# Editing a minibinder against a Campylobacter transferase

The target is leucyl/phenylalanyl-tRNA--protein transferase from Campylobacter jejuni subsp. jejuni serotype O:23/36.

Target sequence: MESSNLYSKLLNAPKNAPVFLSQNLEADFIVKAYTFGLFPWTSKPVTWWCPDPRCILIPNQIHIQKNMKKFINLYQIKLDYDFLKLITLCRDTRSQSWIDDEFITTYYKLFTQGYAHSLELYENNELIGGIYGLILGKVFFGESMVSIKKNASKVAMIKLCDLLKPYDFIIDCQVYNQHLEFMGAHNISRKEFLNILKEKCNQESGFKNFKDLIT

Starting binder sequence: MELIKKIIRKALKPLEKIRDGLNDILGILPRKVPRFHDYNDPDDITDDPDDFDPEVQRIRFKIFKILSVPQYYVVEAIFELKDILDELNK

Co-folded model of the target and the binder:
Amino acid sequence: MESSNLYSKLLNAPKNAPVFLSQNLEADFIVKAYTFGLFPWTSKPVTWWCPDPRCILIPNQIHIQKNMKKFINLYQIKLDYDFLKLITLCRDTRSQSWIDDEFITTYYKLFTQGYAHSLELYENNELIGGIYGLILGKVFFGESMVSIKKNASKVAMIKLCDLLKPYDFIIDCQVYNQHLEFMGAHNISRKEFLNILKEKCNQESGFKNFKDLIT
Amino acid sequence: MELIKKIIRKALKPLEKIRDGLNDILGILPRKVPRFHDYNDPDDITDDPDDFDPEVQRIRFKIFKILSVPQYYVVEAIFELKDILDELNK
Repeated sequence: MESSNLYSKLLNAPKNAPVFLSQNLEADFIVKAYTFGLFPWTSKPVTWWCPDPRCILIPNQIHIQKNMKKFINLYQIKLDYDFLKLITLCRDTRSQSWIDDEFITTYYKLFTQGYAHSLELYENNELIGGIYGLILGKVFFGESMVSIKKNASKVAMIKLCDLLKPYDFIIDCQVYNQHLEFMGAHNISRKEFLNILKEKCNQESGFKNFKDLIT
Repeated sequence: MELIKKIIRKALKPLEKIRDGLNDILGILPRKVPRFHDYNDPDDITDDPDDFDPEVQRIRFKIFKILSVPQYYVVEAIFELKDILDELNK
């Protein structure tokens, strides 16, 4: 399918419907799909979505509540340290979701290829929360997050924004939710979002390795 | 050829009603089962305490999954029928 045909299909798609179905997840297809704002959400079959509106967070617009001060430095952060453990924790803390064995296997492959990344929080060498997603150019595509300790995912988001702020990133939050809005996320139209992806996915991130953003 | 056009227009009416109804439902459910969200932090802000009930979360996701695939096919059927109608109007 020509890129212009897919782009036109996305702009004219209903706001709340899958755009595409597939039998399986494939890592190379996922990278291409994300540059068009498509993400997988269900399985058997895999449904691919590009909703309108799209929720984004600009790192320097994050809202940090005053009571978060005591949590911000409580945990040790590691980048790309144990991606597999983090994504598995995201699955295991949910009663049922899209994060199945095929999803984990596929997104771990994306991690080994340098597309998927994790920000992990530790206390006494125990993983206690974090965020994972994809980085393509200057876009962090948020996938999921988890807290074992209170406010861990909020701390992870704050730290992620601090690390990405100097590099002119946006964070794709996918669909609106009230928790992310409270943290400073907001909706934009699908058309505006796709225009941002065209620009920012073709830019270099400004760093060589995500894990090197902390010393 | 006019009969074919009439059949297509008759088929489109109920399909568009289904698409619109499912579009409304699928605009609500994703906000109750968002992907980029922490389901394990009870201190998260919500106006619906059922958001923290694991059984409610499971049922919401099941309904979302059940309705998503039919909506795809309804949308594709409308698209394909409209393409045929456009060809016949040329």

All structures and outcomes here are model predictions, and none has been tested in the lab.

## The binder's loop and second helix

Problem: True or false: serine in place of the binder's Asn40, valine in place of Asp44 and phenylalanine in place of Tyr72 would cost it some binding.

Solution: False; predicted binding is retained. Phe72 covers the same target stretch as tyrosine, Pro18 to Leu21. Val44 gives up a salt bridge to target Lys154 but stays against His179, and Ser40 keeps a hydrogen bond to the target's Ser147 backbone. Edits carry forward only when they improve on the parent sequence, the best design so far, so these are dropped.

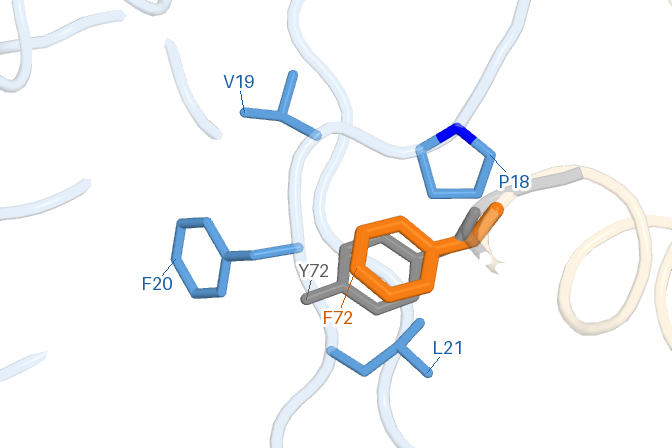
Phenylalanine (orange) in place of Tyr72 (gray), with target Pro18 to Leu21 in blue. Throughout, dashed lines are the polar contacts of just the one model drawn; only those that persist from model to model count as bonds in the text.

Problem: True or false: relative to the parent sequence, threonine in place of Asp41, isoleucine in place of Gln57 and valine in place of Tyr72 would favor binding.

Solution: False; they are predicted to disfavor it. Val72 no longer reaches target Val19, Thr41 gains a hydrogen bond to target Ser147, and binder position 57 stays peripheral. A small side chain may cover this hydrophobic patch less well than a ring, though the three edits cannot be separated.

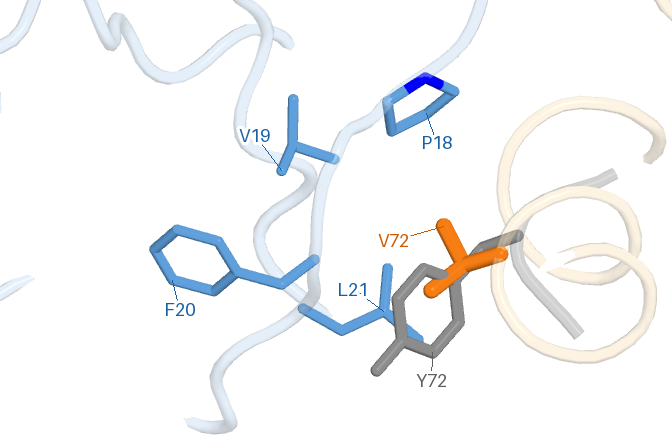
Valine in place of Tyr72, with target Pro18, Val19, Phe20 and Leu21.

Problem: What's the effect of alanine in place of Asp44 on binding?

Solution: Neutral, by prediction. Alanine still touches target His179 but cannot pair with Lys154, which suggests that this salt bridge contributes little overall.

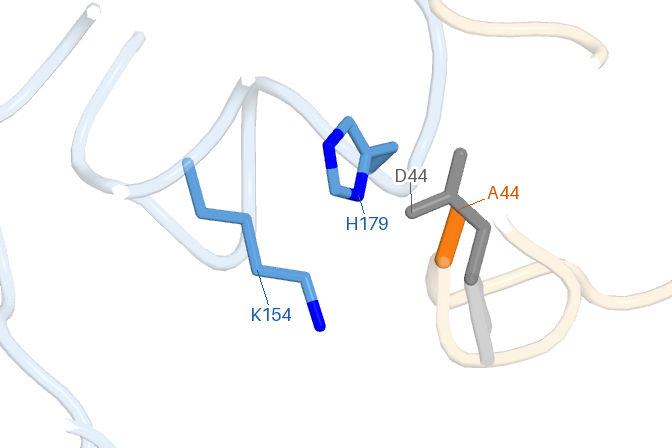
Alanine in place of Asp44, with target Lys154 and His179.

Problem: May I ask whether aspartate in place of Asn23, with phenylalanine in place of Tyr72, is bad news for binding?

Solution: No, the prediction is neither good nor bad. Asp23 hydrogen-bonds to target Asn16, as asparagine does, and Phe72 preserves the ring's contacts. The tyrosine hydroxyl looks dispensable.

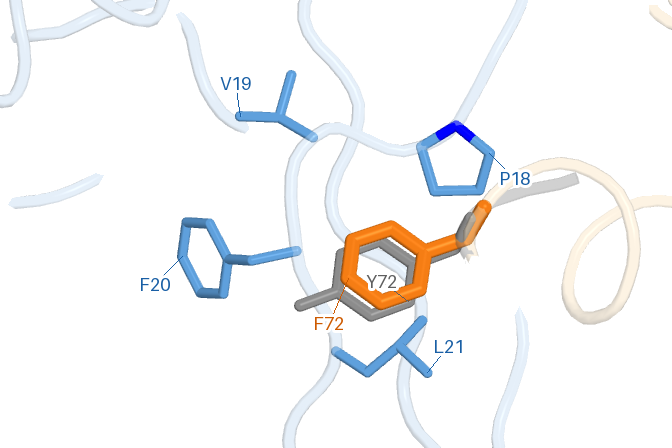
Phenylalanine in place of Tyr72, beside target Pro18 to Leu21.

Problem: True or false: isoleucine in place of Gln71 would cost the binder some of its binding.

Solution: False; modelled binding holds. Both side chains rest against target Ala17, so the more hydrophobic one finds no additional partner.

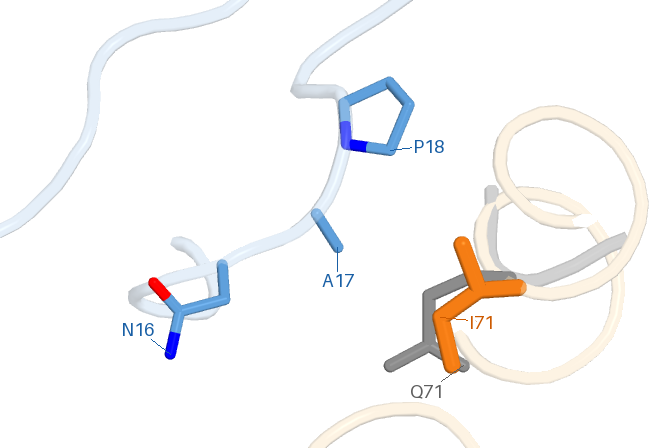
Isoleucine in place of Gln71, with target Asn16, Ala17 and Pro18.

Problem: True or false: relative to the parent sequence, tyrosine in place of Asp44 would favor binding.

Solution: False; computed binding is unaffected. Tyr44 stays against target His179 and trades the Lys154 salt bridge for contact and a hydrogen bond with Asn177. The position appears to tolerate very different sizes.

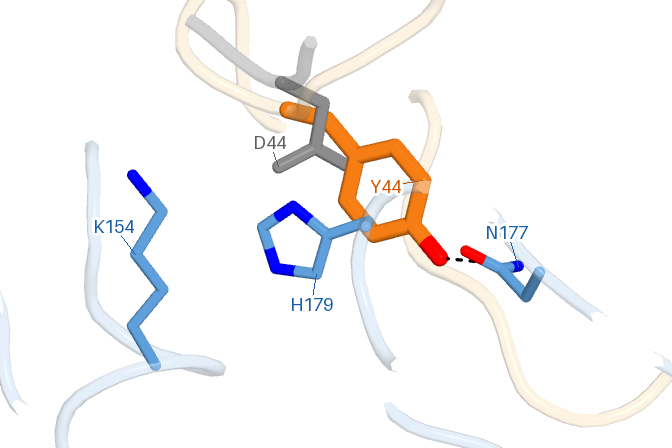
Tyrosine in place of Asp44, with target Lys154, Asn177 and His179.

## Around target Asn16 and Ala17

Problem: What's the effect on binding of aspartate in place of Asn23 together with valine in place of Asp44?

Solution: Positive, in the model, and this design becomes the parent sequence. Asp23 keeps the hydrogen bonds to target Asn16 and adds one to the Lys15 backbone; a carboxylate is a good acceptor for backbone NH groups. Val44 loses the salt bridge and offers target His179 a nonpolar surface. Each edit has already appeared in a neutral combination, so neither can take the credit alone.

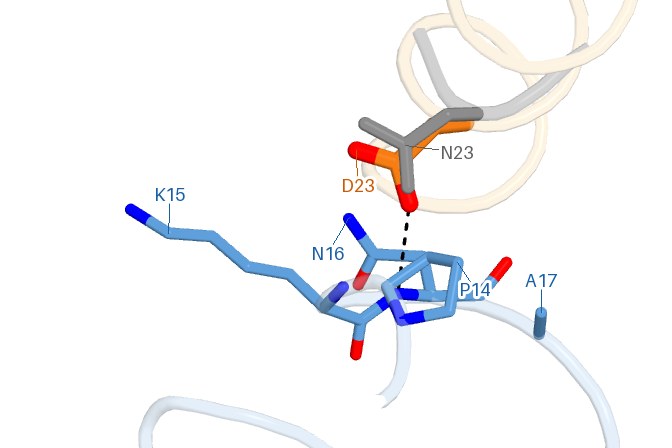
Aspartate in place of Asn23, with target Pro14 to Ala17.

Problem: Is it bad news for binding to put aspartate in place of Arg31 and methionine in place of Gln71?

Solution: No, neither good nor bad news is predicted. Flexible Met71 reaches beyond target Ala17 to Pro14 and Pro18, while the short Asp31 nearly loses arginine's contact with target Tyr176. The changes may cancel, or both may matter little.

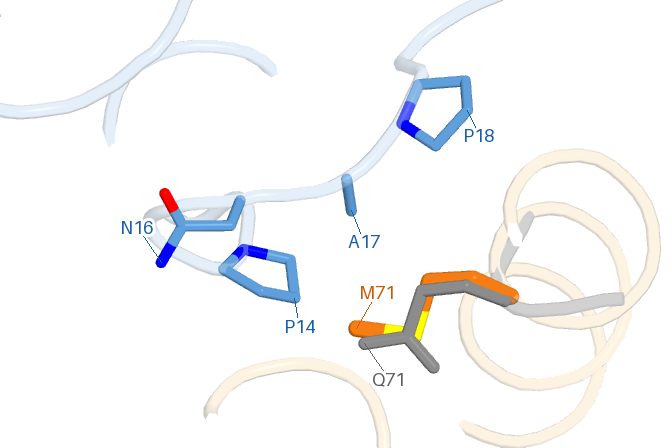
Methionine in place of Gln71, with target Pro14, Ala17 and Pro18.

## Around target Gln96 and His179

Problem: True or false: asparagine in place of Met1, proline in place of Ile45 and tryptophan in place of Phe61 would cost the binder some binding.

Solution: True, though the predicted loss is slight. Trp61 adds target Trp41 and Thr42 to the ring's partners, Pro45 adds target His179, and the binder's first residue makes no lasting contact either way. Elsewhere, hydrogen bonds to the target's Lys15 and Ser43 backbones disappear. Extra contact at an edited site need not help the whole interface.

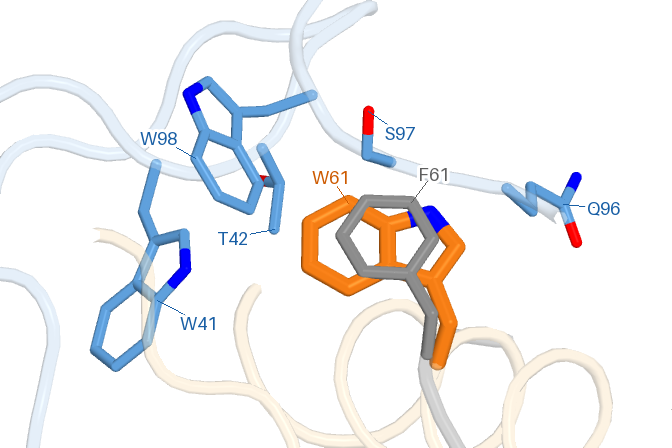
Tryptophan in place of Phe61, with target Trp41, Thr42 and Gln96 to Trp98.

Problem: True or false: phenylalanine in place of His37 and lysine in place of Arg58 would favor binding over the parent sequence.

Solution: False; binding is expected to stay about level. Phe37 lacks histidine's hydrogen bonds to target Arg94 and Asn177 but reaches Leu180, perhaps an even exchange of polar for hydrophobic contact. Lys58 lies against target Gln96, like arginine.

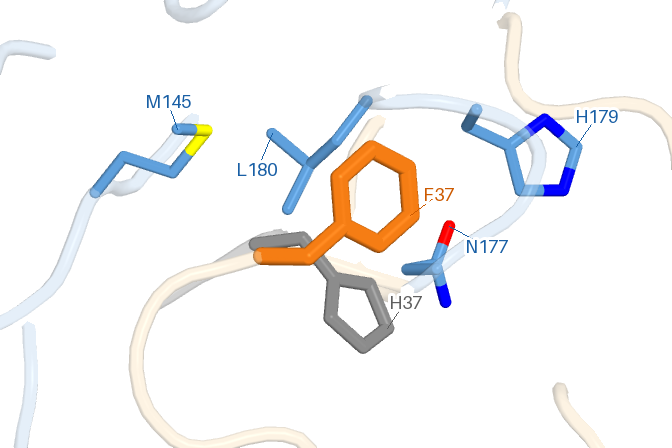
Phenylalanine in place of His37, with target Met145, Asn177, His179 and Leu180.

Problem: What's the effect of lysine in place of Arg58 on its own?

Solution: Neutral for predicted binding. Lysine keeps the positive charge and the contact with target Gln96, and also touches Ser95. Either long side chain seems to serve.

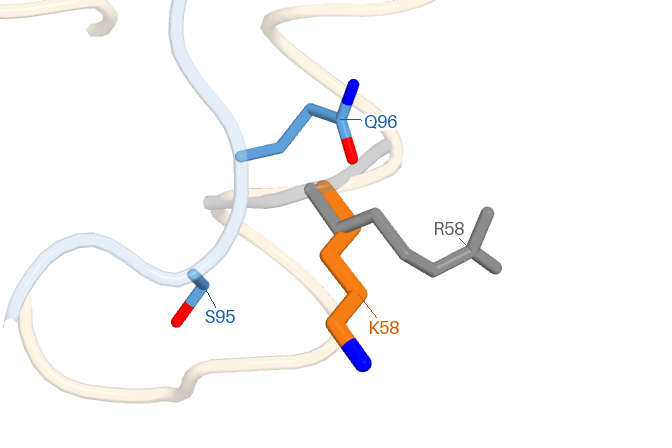
Lysine in place of Arg58, with target Ser95 and Gln96.

Problem: If you don't mind my asking, is aspartate in place of Ile45, with tryptophan in place of Phe61, bad news for binding?

Solution: No, it makes little difference in the model. Asp45 lets go of target Phe182 and only grazes Gln178, while Trp61 again spreads onto target Trp41 and Thr42. Neither design with the larger ring beats the parent sequence.

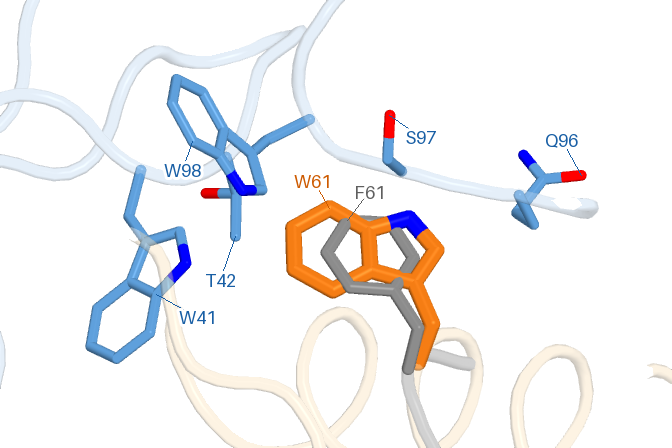
Tryptophan in place of Phe61, beside target Trp41, Thr42, Gln96, Ser97 and Trp98.

## The binder's loop and the end of its first helix

Problem: True or false: serine in place of Asn40, alone, would cost the binder some binding.

Solution: False; it gains slightly in predicted binding, and the edit joins the parent sequence. Asparagine's hydrogen bond to target Thr93 goes, leaving serine in only glancing contact with Thr93 and Ser147. Binder Arg35 gains a backbone hydrogen bond to target Arg94, so the loop may settle differently, but serine's own contacts do not explain the gain.

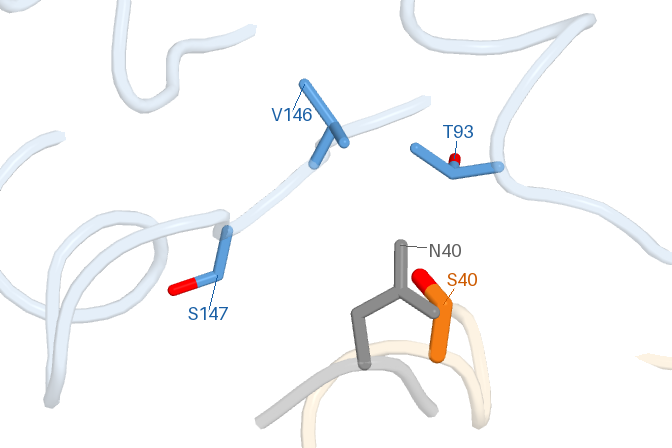
Serine in place of Asn40, with target Thr93, Val146 and Ser147.

Problem: True or false: relative to the parent sequence, tyrosine in place of Arg35 would favor binding.

Solution: False; the model disfavors it. Arg35 lies among target Phe39, Trp41 and Trp98 and forms a salt bridge with Glu143. Tyrosine keeps those aromatic neighbors and hydrogen-bonds to target Tyr34 and Glu143, but carries no charge. A site combining aromatic rings with a carboxylate probably suits a cation better.

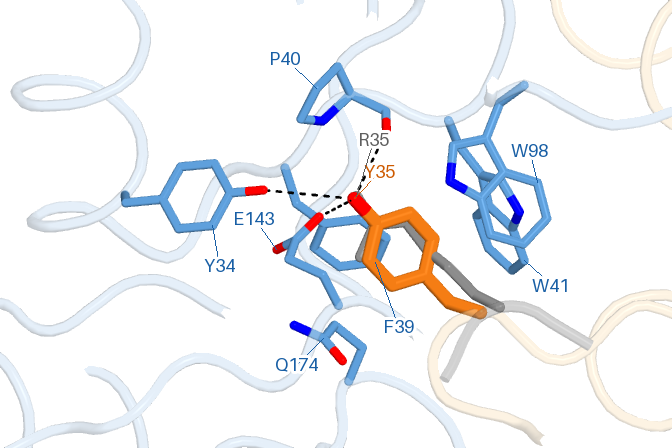
Tyrosine in place of Arg35, with target Tyr34, Phe39, Trp41, Trp98 and Glu143.

Problem: How do alanine in place of Pro30, serine in place of Pro34 and lysine in place of Arg58 affect binding?

Solution: Positively, by prediction, and all three enter the parent sequence. Ala30 keeps target Trp41 but loses Val175, binder position 34 remains only loosely engaged, and Lys58 stays on target Gln96. These contacts explain little. Lysine alone is neutral in an earlier design, so removing the rigid prolines may be what helps, perhaps by letting the helix end and loop relax. Binder Asp38 does gain contact with target Val146 and a hydrogen bond to the Ser147 backbone.

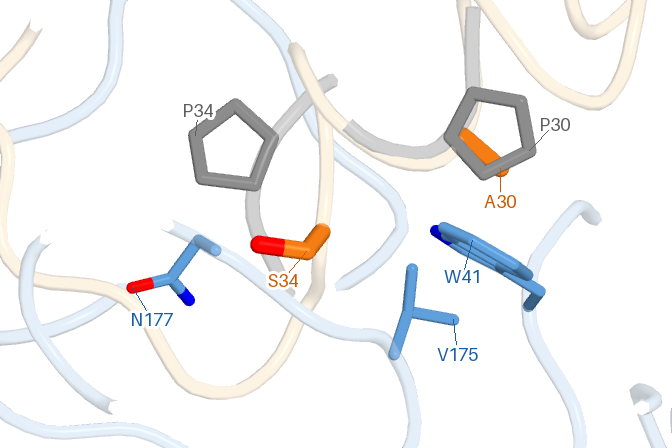
Alanine in place of Pro30 and serine in place of Pro34, with target Trp41, Val175 and Asn177.

Problem: May I ask whether arginine in place of Gly27, threonine in place of Phe36 and valine in place of Phe61 are bad news for binding?

Solution: Yes, they are bad news for predicted binding. Phe36 fills a target pocket lined by Ile131, Met145, Met157, Cys173 and Leu180, where threonine makes only a backbone hydrogen bond to Met145. Val61 keeps target Gln96 but loses Thr42, Ser97 and Trp98, while Arg27 gains contact with target Asn16. Lost aromatic packing is the likely cause, though neither ring is tested alone.

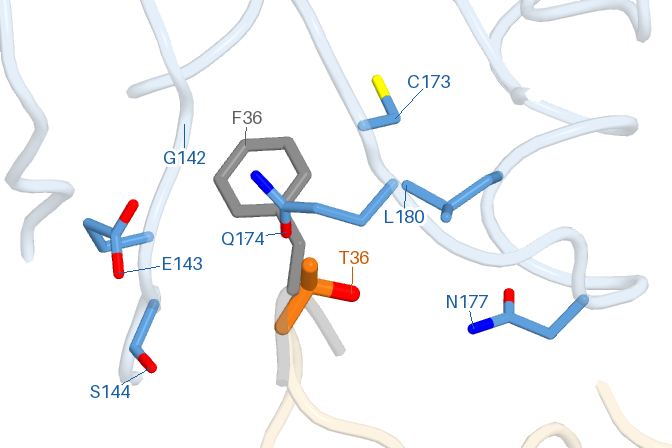
Threonine in place of Phe36, with target Gly142 to Ser144, Cys173 and Leu180.

## Around target Phe20 and Phe182

Problem: True or false: phenylalanine in place of Tyr72, with no other edit, would cost the binder some binding.

Solution: False; computed binding is retained. Both rings cover target Pro18 to Leu21, supporting the idea that the hydroxyl adds little. The parent sequence keeps tyrosine.

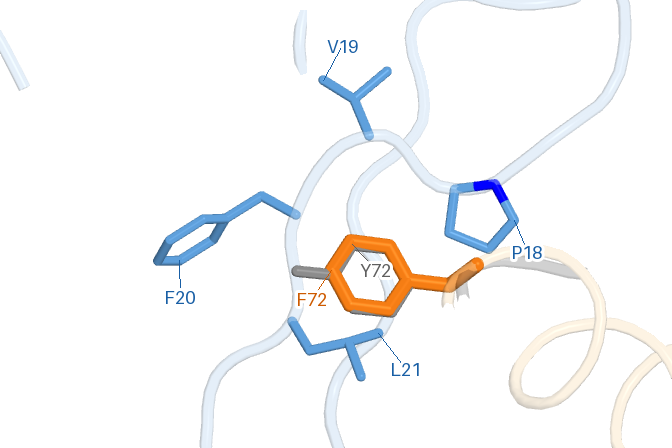
Phenylalanine in place of Tyr72, alongside target Pro18, Val19, Phe20 and Leu21.

Problem: True or false: relative to the parent sequence, tryptophan in place of Ile45 would favor binding.

Solution: False; predicted binding is about the same. Tryptophan meets target Gln178 and Phe182 just as isoleucine does, gaining no partner for its bulk. Isoleucine stays.

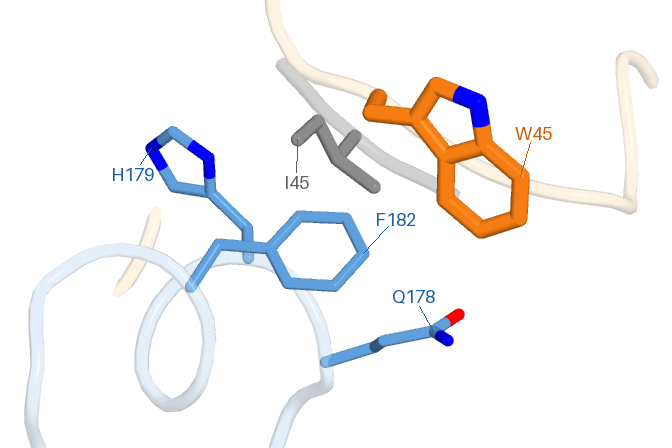
Tryptophan in place of Ile45, with target Gln178, His179 and Phe182.

## The whole interface

The best design carries Asp23, Ala30, Ser34, Ser40, Val44 and Lys58, and is predicted to be far better than the start.

Final binder sequence: MELIKKIIRKALKPLEKIRDGLDDILGILARKVSRFHDYSDPDVITDDPDDFDPEVQKIRFKIFKILSVPQYYVVEAIFELKDILDELNK

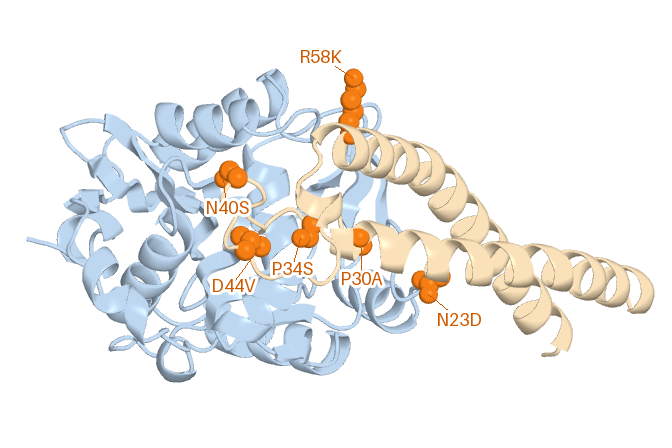
The final complex, with the target pale blue, the binder pale orange and the side chains that differ from the start as orange spheres.

In the binder's loop, the predictions favor arginine at 35, pairing with target Glu143 amid aromatic rings, and a large hydrophobic side chain at 36 to fill the neighboring pocket. Binder Asp38, never edited, supplies hydrogen bonds to target Ser147 and Ser153. On the second helix, they appear to favor rings at 61, against target Gln96 to Trp98, and at 72, where tyrosine and phenylalanine serve equally.

Around those anchors, the predictions favor the binder's Asp23 together with Val44, the combination of Ala30, Ser34 and Lys58, and, slightly, Ser40. Positions 44, 45, 58 and 71 tolerate the single edits tried, without rewarding added bulk or hydrophobicity. The changes to avoid, by these predictions, are trading the charge at 35 for a neutral ring and, on the evidence of combined edits, shrinking the aromatic side chains at 36, 61 and 72.